Side-chain edits to an antibody against a CheW-like domain

The target is a CheW-like domain-containing protein from Geoalkalibacter ferrihydriticus.

Target sequence: MTQKICLISWGGRLMALSTAQVRKVLQAPRIFPLPPTNFGVTRVFFYQDELVPLLPFESLLAGESDFRQDVCFVLVARSHRGLVGLPVDRVLKVVDPAAGILVAAERKDLIGCDEDFLFAEQRYSFLDIERLLNVFPQMPGAVSVCGPKEA

Its site consists mainly of strands, where hydrophobic residues such as Leu14, Val25, Val94 and Phe119 mix with the basic Lys24, Arg90 and Lys93. The binder is an antibody Fv, numbered sequentially along each chain.

Starting Fv: VH: QVQLQESGPGLVKPSETLSLTCTVSGGSLRRDEWSWIRQPPGKGLEWIGYIYDGRITFYNPSLKSRVTISVDTAKNQFSLNLNSVTAADTAVYYCARIGNVDDSDDGNLYAMDVWGQGTPVTVSS VL: DIVMTQSPLSLPVTPGEPASMSCRSSQSLLDGFDFNRLDWYLQKPGQSPQLLIYLASNRASGVSDRFSGSGSGTNFTLKISRVEAEDVGVYYCMQNLYLPDTFGPGTKVDIK

Computed backbone of the complex, before any changes:
């Protein structure tokens, strides 16, 4: 298997995911708020003629993560529902999976994460975008648009 | 304009700790990654490690048991400590910023775009 | 550790003529974002290294368009279209995909 592991940080949390689930990382994309809905999607952004929902990642995290309001980077991820966006503070490094070890998760406050990736004596919550989306069963993925120009 | 300057003793005795400081001017330590690199006399470059966000470190495994990189945000400085030095640690030591090098919307384009002038360190009895 | 090799190790040049040098890695440097994690640095005599090329083919800010990088996977090339006297120095390639980051041994460019 030739896929790599993308190491990221958000709100002081260290996380990892397979690069096979990553389409692109965007720097400071323009984020548009939506009116309150039953879907749980409150923010969207444009990417390649698609309107992409920004995952409400803050609502999945406990404590100080709830206060993070600005978005420096967005990781555009692939899913069975289309593209979705994951807010991140930084992509730290991309590494070979063989350079680390997957172990059972220590943290109970991240839904969809039942494994951790141990690398360079640091512990990263291993995200699976498909499992994370099961927390939001009514959330739509990206939709194609005819309208606003790409930035 | 970000500038980096290494400082520290030029002579260190074997078995002692080498301590170097890199002073950052024209920028803040918070957003970027801050690295140390060394070059033994007449030889190539060797990466030592870097620090992100004052606490997330990646070290060269060959040095990991002896190296610590740390940040002093009040002084806008980051430091290198290398324990138990030997003559093999004689080198010019450089600090560098790993910064975003692209002005496009790509958020994952980083390189060592700013380097200090280097400080020679000799390990000798 | 990823072994980086460079050839030639010594490259005598004549001002005004083109120059070319290569860098090879022991494993592919393509990351999961389709970027080659390969940078080029120039260390002029008595100076610290300076970034020339990042991600195999992108010129750093302020670098002359006489410099170009190309290649993918394990094989990379740096070209100088017209060598100038100020281009003298040691050219290093570096990979930053695998821990530890590793440099090649350098190609020393000197005027003939």
């Amino acid at each position: 298997m030739t896929q790599k592991i993308c190491l990221i940080s958000w709100g002081g949390r260290l996380m990892a995911l397979s690069t096979a689930q990553v389409r692109k990382v965007l720097q400071a994309p323009r984020i548009f708020p939506l009116p309150p809905t039953n879907f749980g999607v409150t923010r969207v952004f444009f990417y390649q003629d698609e309107l992409v929902p920004l995952l409400p990642f803050e609502s999945l995290l406990a404590g100080e993560s709830d206060f993070r309001q600005d978005v420096c980077f967005v990781l555009v991820a692939r899913s069975h529902r289309g593209l979705v966006g994951l807010p991140v503070d930084r992509v730290l490094k991309v590494v070979d999976p063989a350079a680390g070890i997957l172990v059972a998760a220590e943290r109970k406050d991240l839904i969809g994460c039942d494994e951790d990736f141990l690398f360079a004596e640091q512990r990263y919550s291993f995200l699976d975008i498909e499992r994370l989306l099961n927390v939001f069963p009514q959330m739509p993925g990206a939709v194609s648009v005819c309208g606003p120009k790409e930035a | 304009q970000v500038q980096l300057q290494e400082s520290g003793p030029g002579l260190v005795k074997p078995s002692e700790t080498l301590s170097l400081t890199c002073t950052v001017s024209g920028g803040s330590l918070r957003r970027d990654e801050w690295s140390w690199i060394r070059q033994p006399p007449g030889k190539g470059l060797e990466w030592i490690g870097y620090i992100y966000d004052g606490r997330i470190t990646f070290y060269n495994p060959s040095l990991k048991s002896r190296v610590t990189i740390s940040v002093d945000t009040a002084k806008n400085q980051f430091s290198l400590n290398l324990n138990s030095v030997t003559a093999a640690d004689t080198a010019v030591y450089y600090c560098a910023r790993i910064g975003n090098v692209d002005d496009s919307d790509d958020g994952n384009l980083y390189a060592m775009d700013v380097w200090g002038q280097g400080t020679p360190v000799t390990v000798s009895s | 550790d990823i072994v980086m090799t460079q050839s030639p190790l010594s490259l005598p040049v004549t001002p005004g003529e083109p120059a070319s040098m290569s860098c090879r890695s022991s494993q592919s440097l393509l990351d999961g974002f389709d970027f080659n994690r390969l940078d080029w640095y120039l260390q002029k005599p008595g100076q610290s290294p300076q970034l020339l090329i990042y991600l195999a083919s992108n010129r750093a800010s302020g670098v002359s368009d006489r410099f170009s990088g190309s290649g993918s996977g394990t094989n990379f090339t740096l070209k100088i279209s017209r060598v100038e006297a100020e281009d003298v120095g040691v050219y290093y390639c570096m990979q930053n995909l695998y821990l530890p980051d590793t440099f090649g041994p350098g190609t020393k460019v000197d005027i003939k």

All structures and binding effects are computed estimates that await experimental testing. Each design is compared with the template, the best design so far.

The heavy-chain Asp32Leu/Tyr50Phe and light-chain Asp101Tyr variant's predicted affinity sinks far below the template's. No reliable pose emerges. The edits remove the Tyr50 hydroxyl, which bonds to the backbone of target Leu92, and the Asp101 salt bridge to target Lys93; either loss could matter. Asp32 only grazes target Arg90.

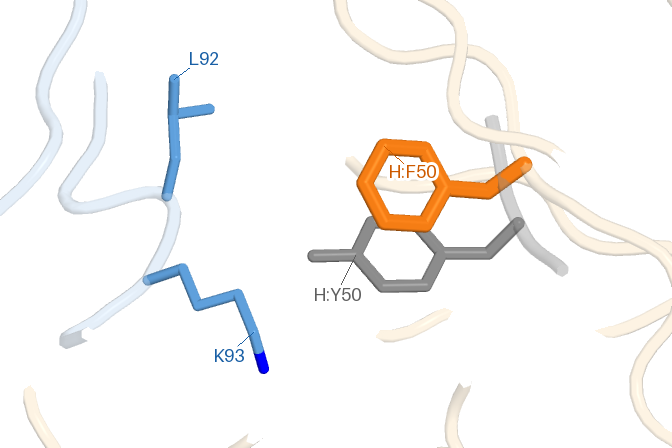
Heavy-chain Tyr50Phe beside target Leu92 and Lys93, with the old side chain gray, the new one orange and target residues blue. Here and below, any dashes link polar atoms that lie close in one sampled model; a bond that most other predictions lack is treated as absent in the text.

Light-chain Gly32Phe/Phe33Tyr strengthens predicted binding and becomes the template. Where glycine offers little contact, Phe32 covers target Cys6, Thr19, Val22, Lys24 and Val25, and pairs backbones with Val25. Tyr33 keeps Val25, trades its other contacts for target Phe73 and Val91, and hydrogen-bonds to the Val91 backbone. Two rings plausibly cover this largely hydrophobic patch better than one. The pose shifts, giving light-chain Asp34 a salt bridge to target Lys24, while heavy-chain Lys64 loses one to target Glu121.

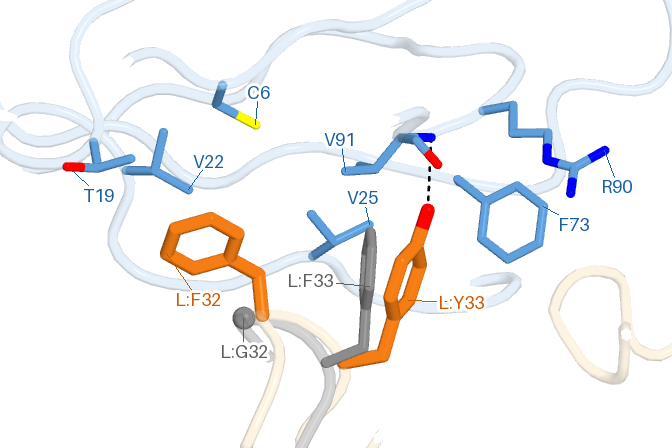
Light-chain Gly32Phe/Phe33Tyr near target Cys6, Thr19, Val22, Val25, Phe73, Arg90 and Val91, with the old binder overlaid on the new pose.

Introducing heavy-chain Thr57Asp and light-chain Asn96Arg is expected to lower binding. The pose is uncertain. In the template, Thr57 brushes target Ala120 and the Asn96 backbone bonds to target Lys93, beside which a long, positive arginine may be unwelcome.

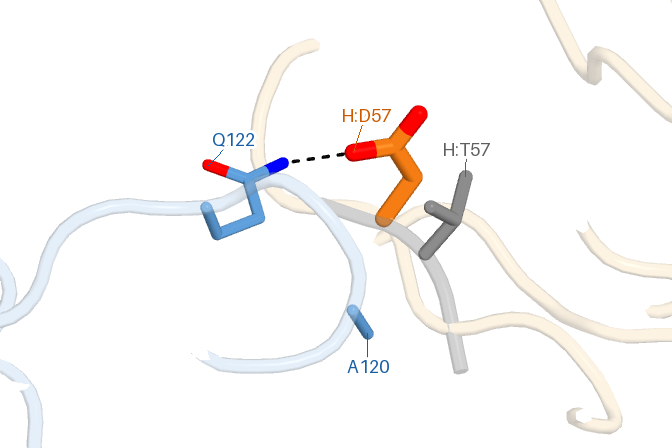
Heavy-chain Thr57Asp beside target Ala120 and Gln122.

Computed for heavy-chain Gly107Asp and light-chain Tyr98Ile: weaker binding. Asp107 loses glycine's faint contact with target Gln27 and Phe73, while Ile98 rests on target Val94 as tyrosine does. Light-chain Phe32 leaves target Cys6, but light-chain Leu99 gains target Lys93, so the contacts offer no clear cause.

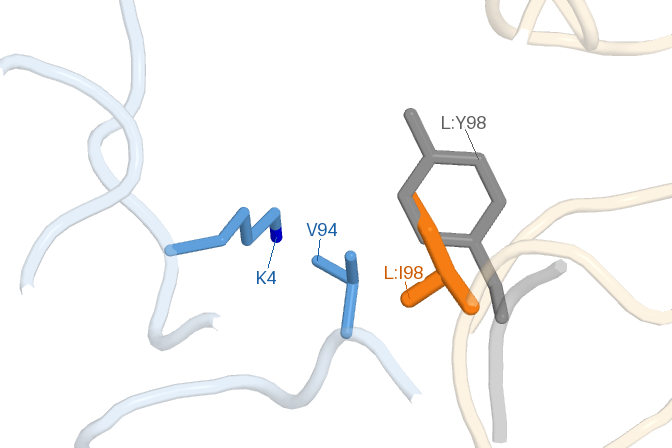
Light-chain Tyr98Ile beside target Lys4 and Val94.

What heavy-chain Ile56Lys/Asp106Asn does in the model is sharply reduce binding. No pose is dependable. Ile56 lies against target Leu14, a nonpolar partner that probably suits lysine poorly, whereas Asp106 has only marginal contact with target Gln27 and Phe73.

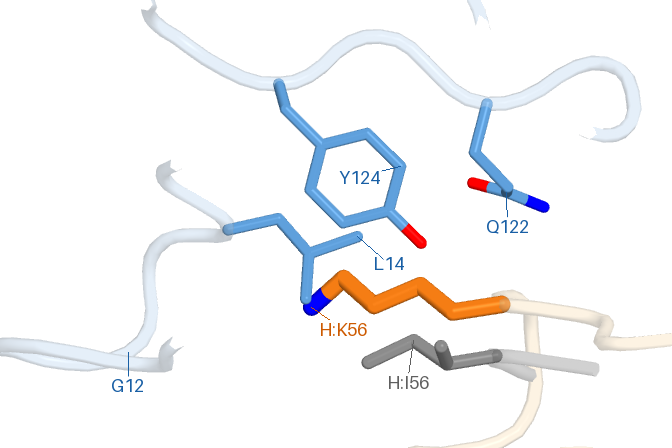
Heavy-chain Ile56Lys near target Gly12, Leu14, Gln122 and Tyr124.

For heavy-chain Arg55Gln/Asp106Leu, predicted affinity shows no real departure from the template, which is retained. Gln55 preserves a backbone hydrogen bond to target Gln122, which needs no particular side chain. Leu106 settles against target Gln27 and Phe73, but this added packing brings no evident net benefit.

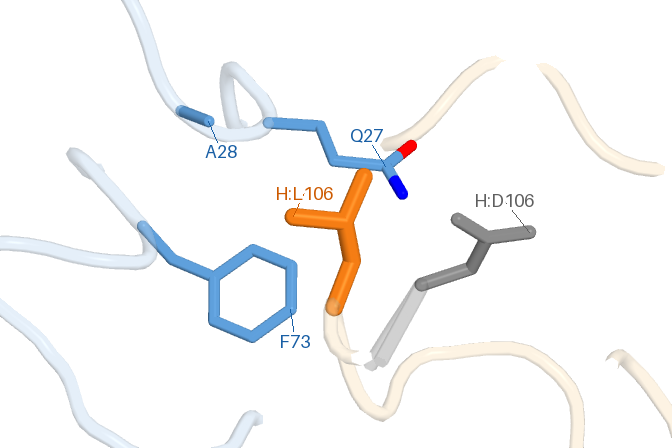
Heavy-chain Asp106Leu near target Gln27, Ala28 and Phe73.

The heavy-chain Ile56Val/Thr57Ile/Asp106Ser variant's affinity probably rises above the template's, and it is carried forward. Val56 gives up packing on target Leu14 and takes over the backbone bond to target Gln122 from heavy-chain Arg55. Ile57 lightly touches target Leu14, Ala120, Gln122 and Tyr124, and the Ser106 backbone bonds to target Gln27. Heavy-chain Tyr52 also gains a hydrogen bond to target Ser9. The loops may sit more favorably, though no single edit can be credited.

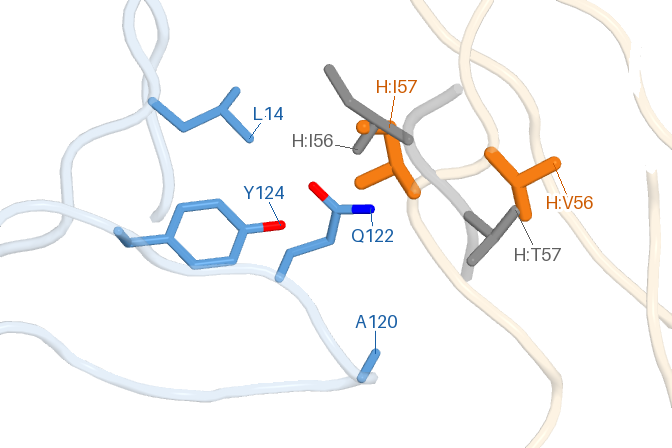
Heavy-chain Ile56Val/Thr57Ile near target Leu14, Ala120, Gln122 and Tyr124.

Heavy-chain Asp105Tyr/Gly107Met with light-chain Asp101Tyr greatly weakens predicted binding. The complex cannot be placed reliably. Both heavy-chain positions are peripheral in the template, near target Gln27, whereas Asp101 pairs with target Lys93. This second setback involving Asp101Tyr suggests, without isolating it, that the salt bridge matters.

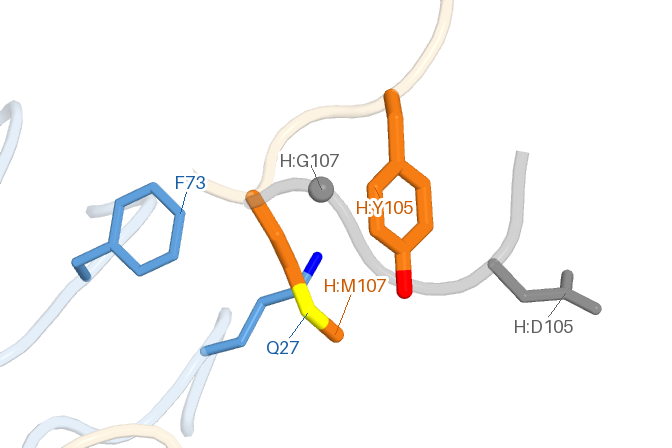
Heavy-chain Asp105Tyr/Gly107Met beside target Gln27 and Phe73.

Introducing heavy-chain Ser106Asp/Asn108Asp and light-chain Phe32Gly is predicted to lower binding. Neither aspartate holds a steady contact, so the Ser106 bond to target Gln27 and the Asn108 packing on target Phe73 disappear. Gly32 forfeits the ring's broad patch and the backbone pairing with target Val25. The pose shifts, bringing heavy-chain Arg31 near the like-charged target Arg68.

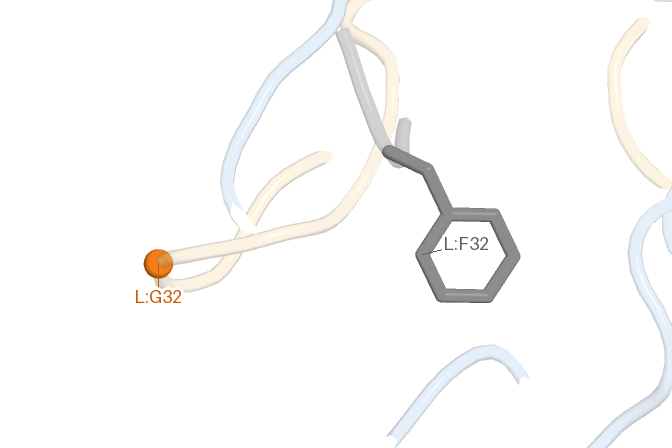
Light-chain Phe32Gly, with the old binder overlaid on the new pose and no target residue close enough to draw.

Computed for light-chain Asp34Trp/Tyr98Phe: much weaker binding. No trustworthy pose is found. Phenylalanine could in principle preserve the Tyr98 packing on target Val94, but tryptophan cannot replace the Asp34 salt bridge to target Lys24, making that edit the likelier cause.

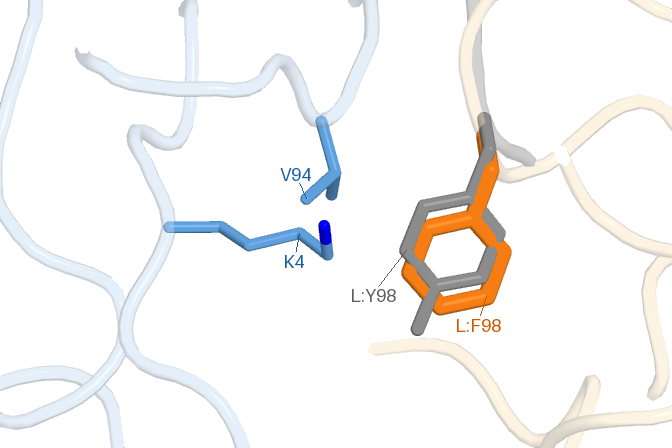
Light-chain Tyr98Phe beside target Lys4 and Val94.

What heavy-chain Gly107Lys with light-chain Asn96Gly does is boost predicted binding, giving a new template. Lys107, like glycine, only skims target Gln27 and Phe73, and Gly96 keeps the backbone bond to target Lys93. Neighboring light-chain Leu97 now packs against target Val94. Glycine may let this loop settle closer, but the contacts explain little.

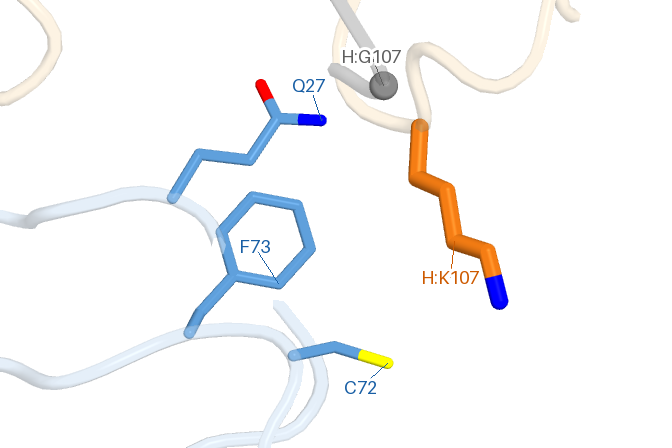
Heavy-chain Gly107Lys near target Gln27, Cys72 and Phe73.

For heavy-chain Asn100Glu and light-chain Leu99Glu, predicted affinity shows a steep decline. Heavy-chain position 100 has no stable contact before or after. Glu99 retains leucine's backbone pairing with target Val94 and its packing on target Val95 and Phe119, but loses target Lys93 and forms no salt bridge. Placing a carboxylate among hydrophobic groups is probably costly.

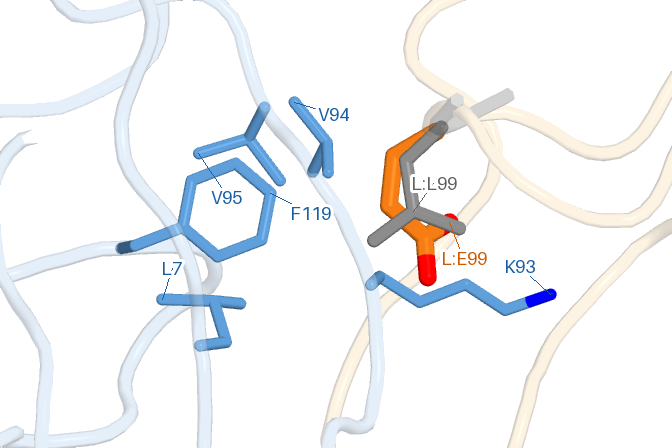
Light-chain Leu99Glu near target Leu7, Lys93, Val94, Val95 and Phe119.

The heavy-chain Lys107Arg and light-chain Gly96Tyr variant's affinity probably falls far below the template's. Arg107 now lies against target Phe73, and Tyr96 keeps the backbone bond to target Lys93. Despite some new packing elsewhere, heavy-chain Tyr52 loses target Ser9 and Leu14. The added bulk may disturb the fit at a distance.

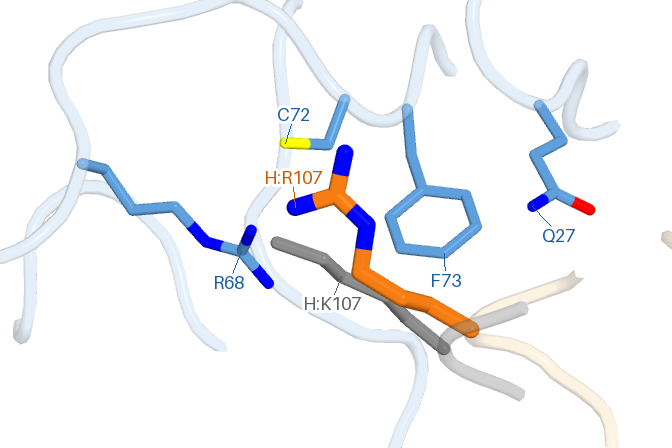
Heavy-chain Lys107Arg near target Gln27, Arg68, Cys72 and Phe73.

Heavy-chain Asn108His with light-chain Leu99Glu markedly weakens modelled binding. Asn108 scarcely reaches target Arg90, whereas His108 bonds to target Gln27 and packs on target Phe73. Those gains fail to rescue the design: Glu99 again loses target Lys93, and heavy-chain Tyr50 and Tyr52 leave target Lys93 and Leu14, respectively.

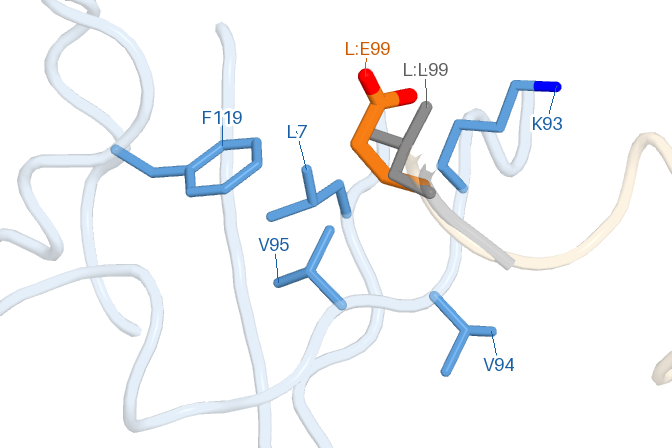
Light-chain Leu99Glu beside target Leu7, Lys93, Val94, Val95 and Phe119.

Introducing heavy-chain Ile57Thr and light-chain Phe32Val is expected to lower binding greatly. The pose is unresolved. Ile57 makes only light contacts around target Ala120, while Phe32 spans the patch from target Cys6 to Val25. Valine is hydrophobic but probably too short to cover it.

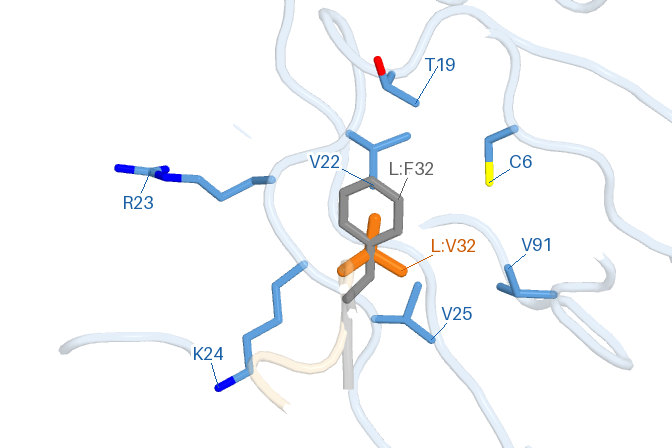
Light-chain Phe32Val near target Cys6, Thr19, Val22, Arg23, Lys24, Val25 and Val91.

Computed for heavy-chain Tyr110Val and light-chain Leu99Glu: far weaker binding. The Tyr110 ring lies against target Arg90, which valine hardly reaches, and Glu99 once more loses target Lys93. Leu99Glu accompanies a large predicted loss with three different partners, which implicates it and leaves the cost of Tyr110Val unknown.

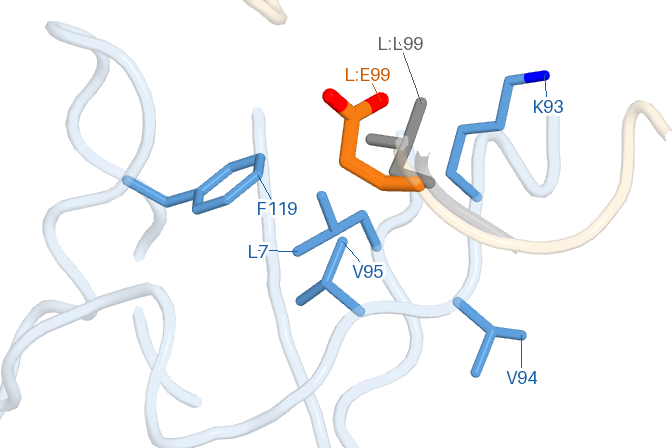
Light-chain Leu99Glu with target Leu7, Lys93, Val94, Val95 and Phe119.

The best design overall combines heavy-chain Ile56Val/Thr57Ile/Asp106Ser/Gly107Lys with light-chain Gly32Phe/Phe33Tyr/Asn96Gly. Its interface is confidently modelled, and its predicted binding is far stronger than that of the starting Fv.

Final Fv: VH: QVQLQESGPGLVKPSETLSLTCTVSGGSLRRDEWSWIRQPPGKGLEWIGYIYDGRVIFYNPSLKSRVTISVDTAKNQFSLNLNSVTAADTAVYYCARIGNVDDSDSKNLYAMDVWGQGTPVTVSS VL: DIVMTQSPLSLPVTPGEPASMSCRSSQSLLDFYDFNRLDWYLQKPGQSPQLLIYLASNRASGVSDRFSGSGSGTNFTLKISRVEAEDVGVYYCMQGLYLPDTFGPGTKVDIK

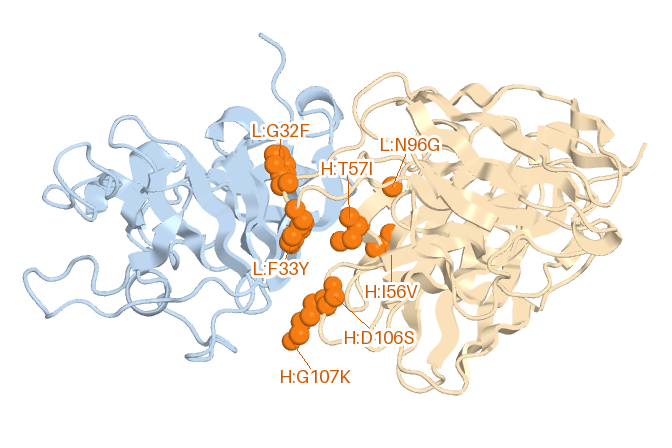
The final complex, with the target pale blue, the binder pale orange and side chains that differ from the start as orange spheres.

For this target, the predictions favor aromatic rings at light-chain 32 and 33 over the patch around target Val25. They favor a hydrophobic leucine at light-chain 99 against target Val95 and Phe119, and a small residue at light-chain 96, in a loop that pairs backbones with target Val94. Acidic light-chain Asp34, light-chain Asp101 and heavy-chain Glu33 complement target Lys24, Lys93 and Arg90, respectively. Heavy-chain Tyr50, Tyr52, Phe58 and Tyr110 add aromatic packing on target Lys93, Leu14, Phe119 and Arg90, in that order, and heavy-chain 56 appears best kept aliphatic.

Although every edit is tested in combination, the predictions argue against shrinking light-chain Phe32, enlarging light-chain 96, putting a carboxylate at light-chain 99, or exchanging the light chain's salt-bridging aspartates for aromatic residues. Extra packing from heavy-chain 106 to 108 on target Phe73 is not by itself a sign of tighter predicted binding.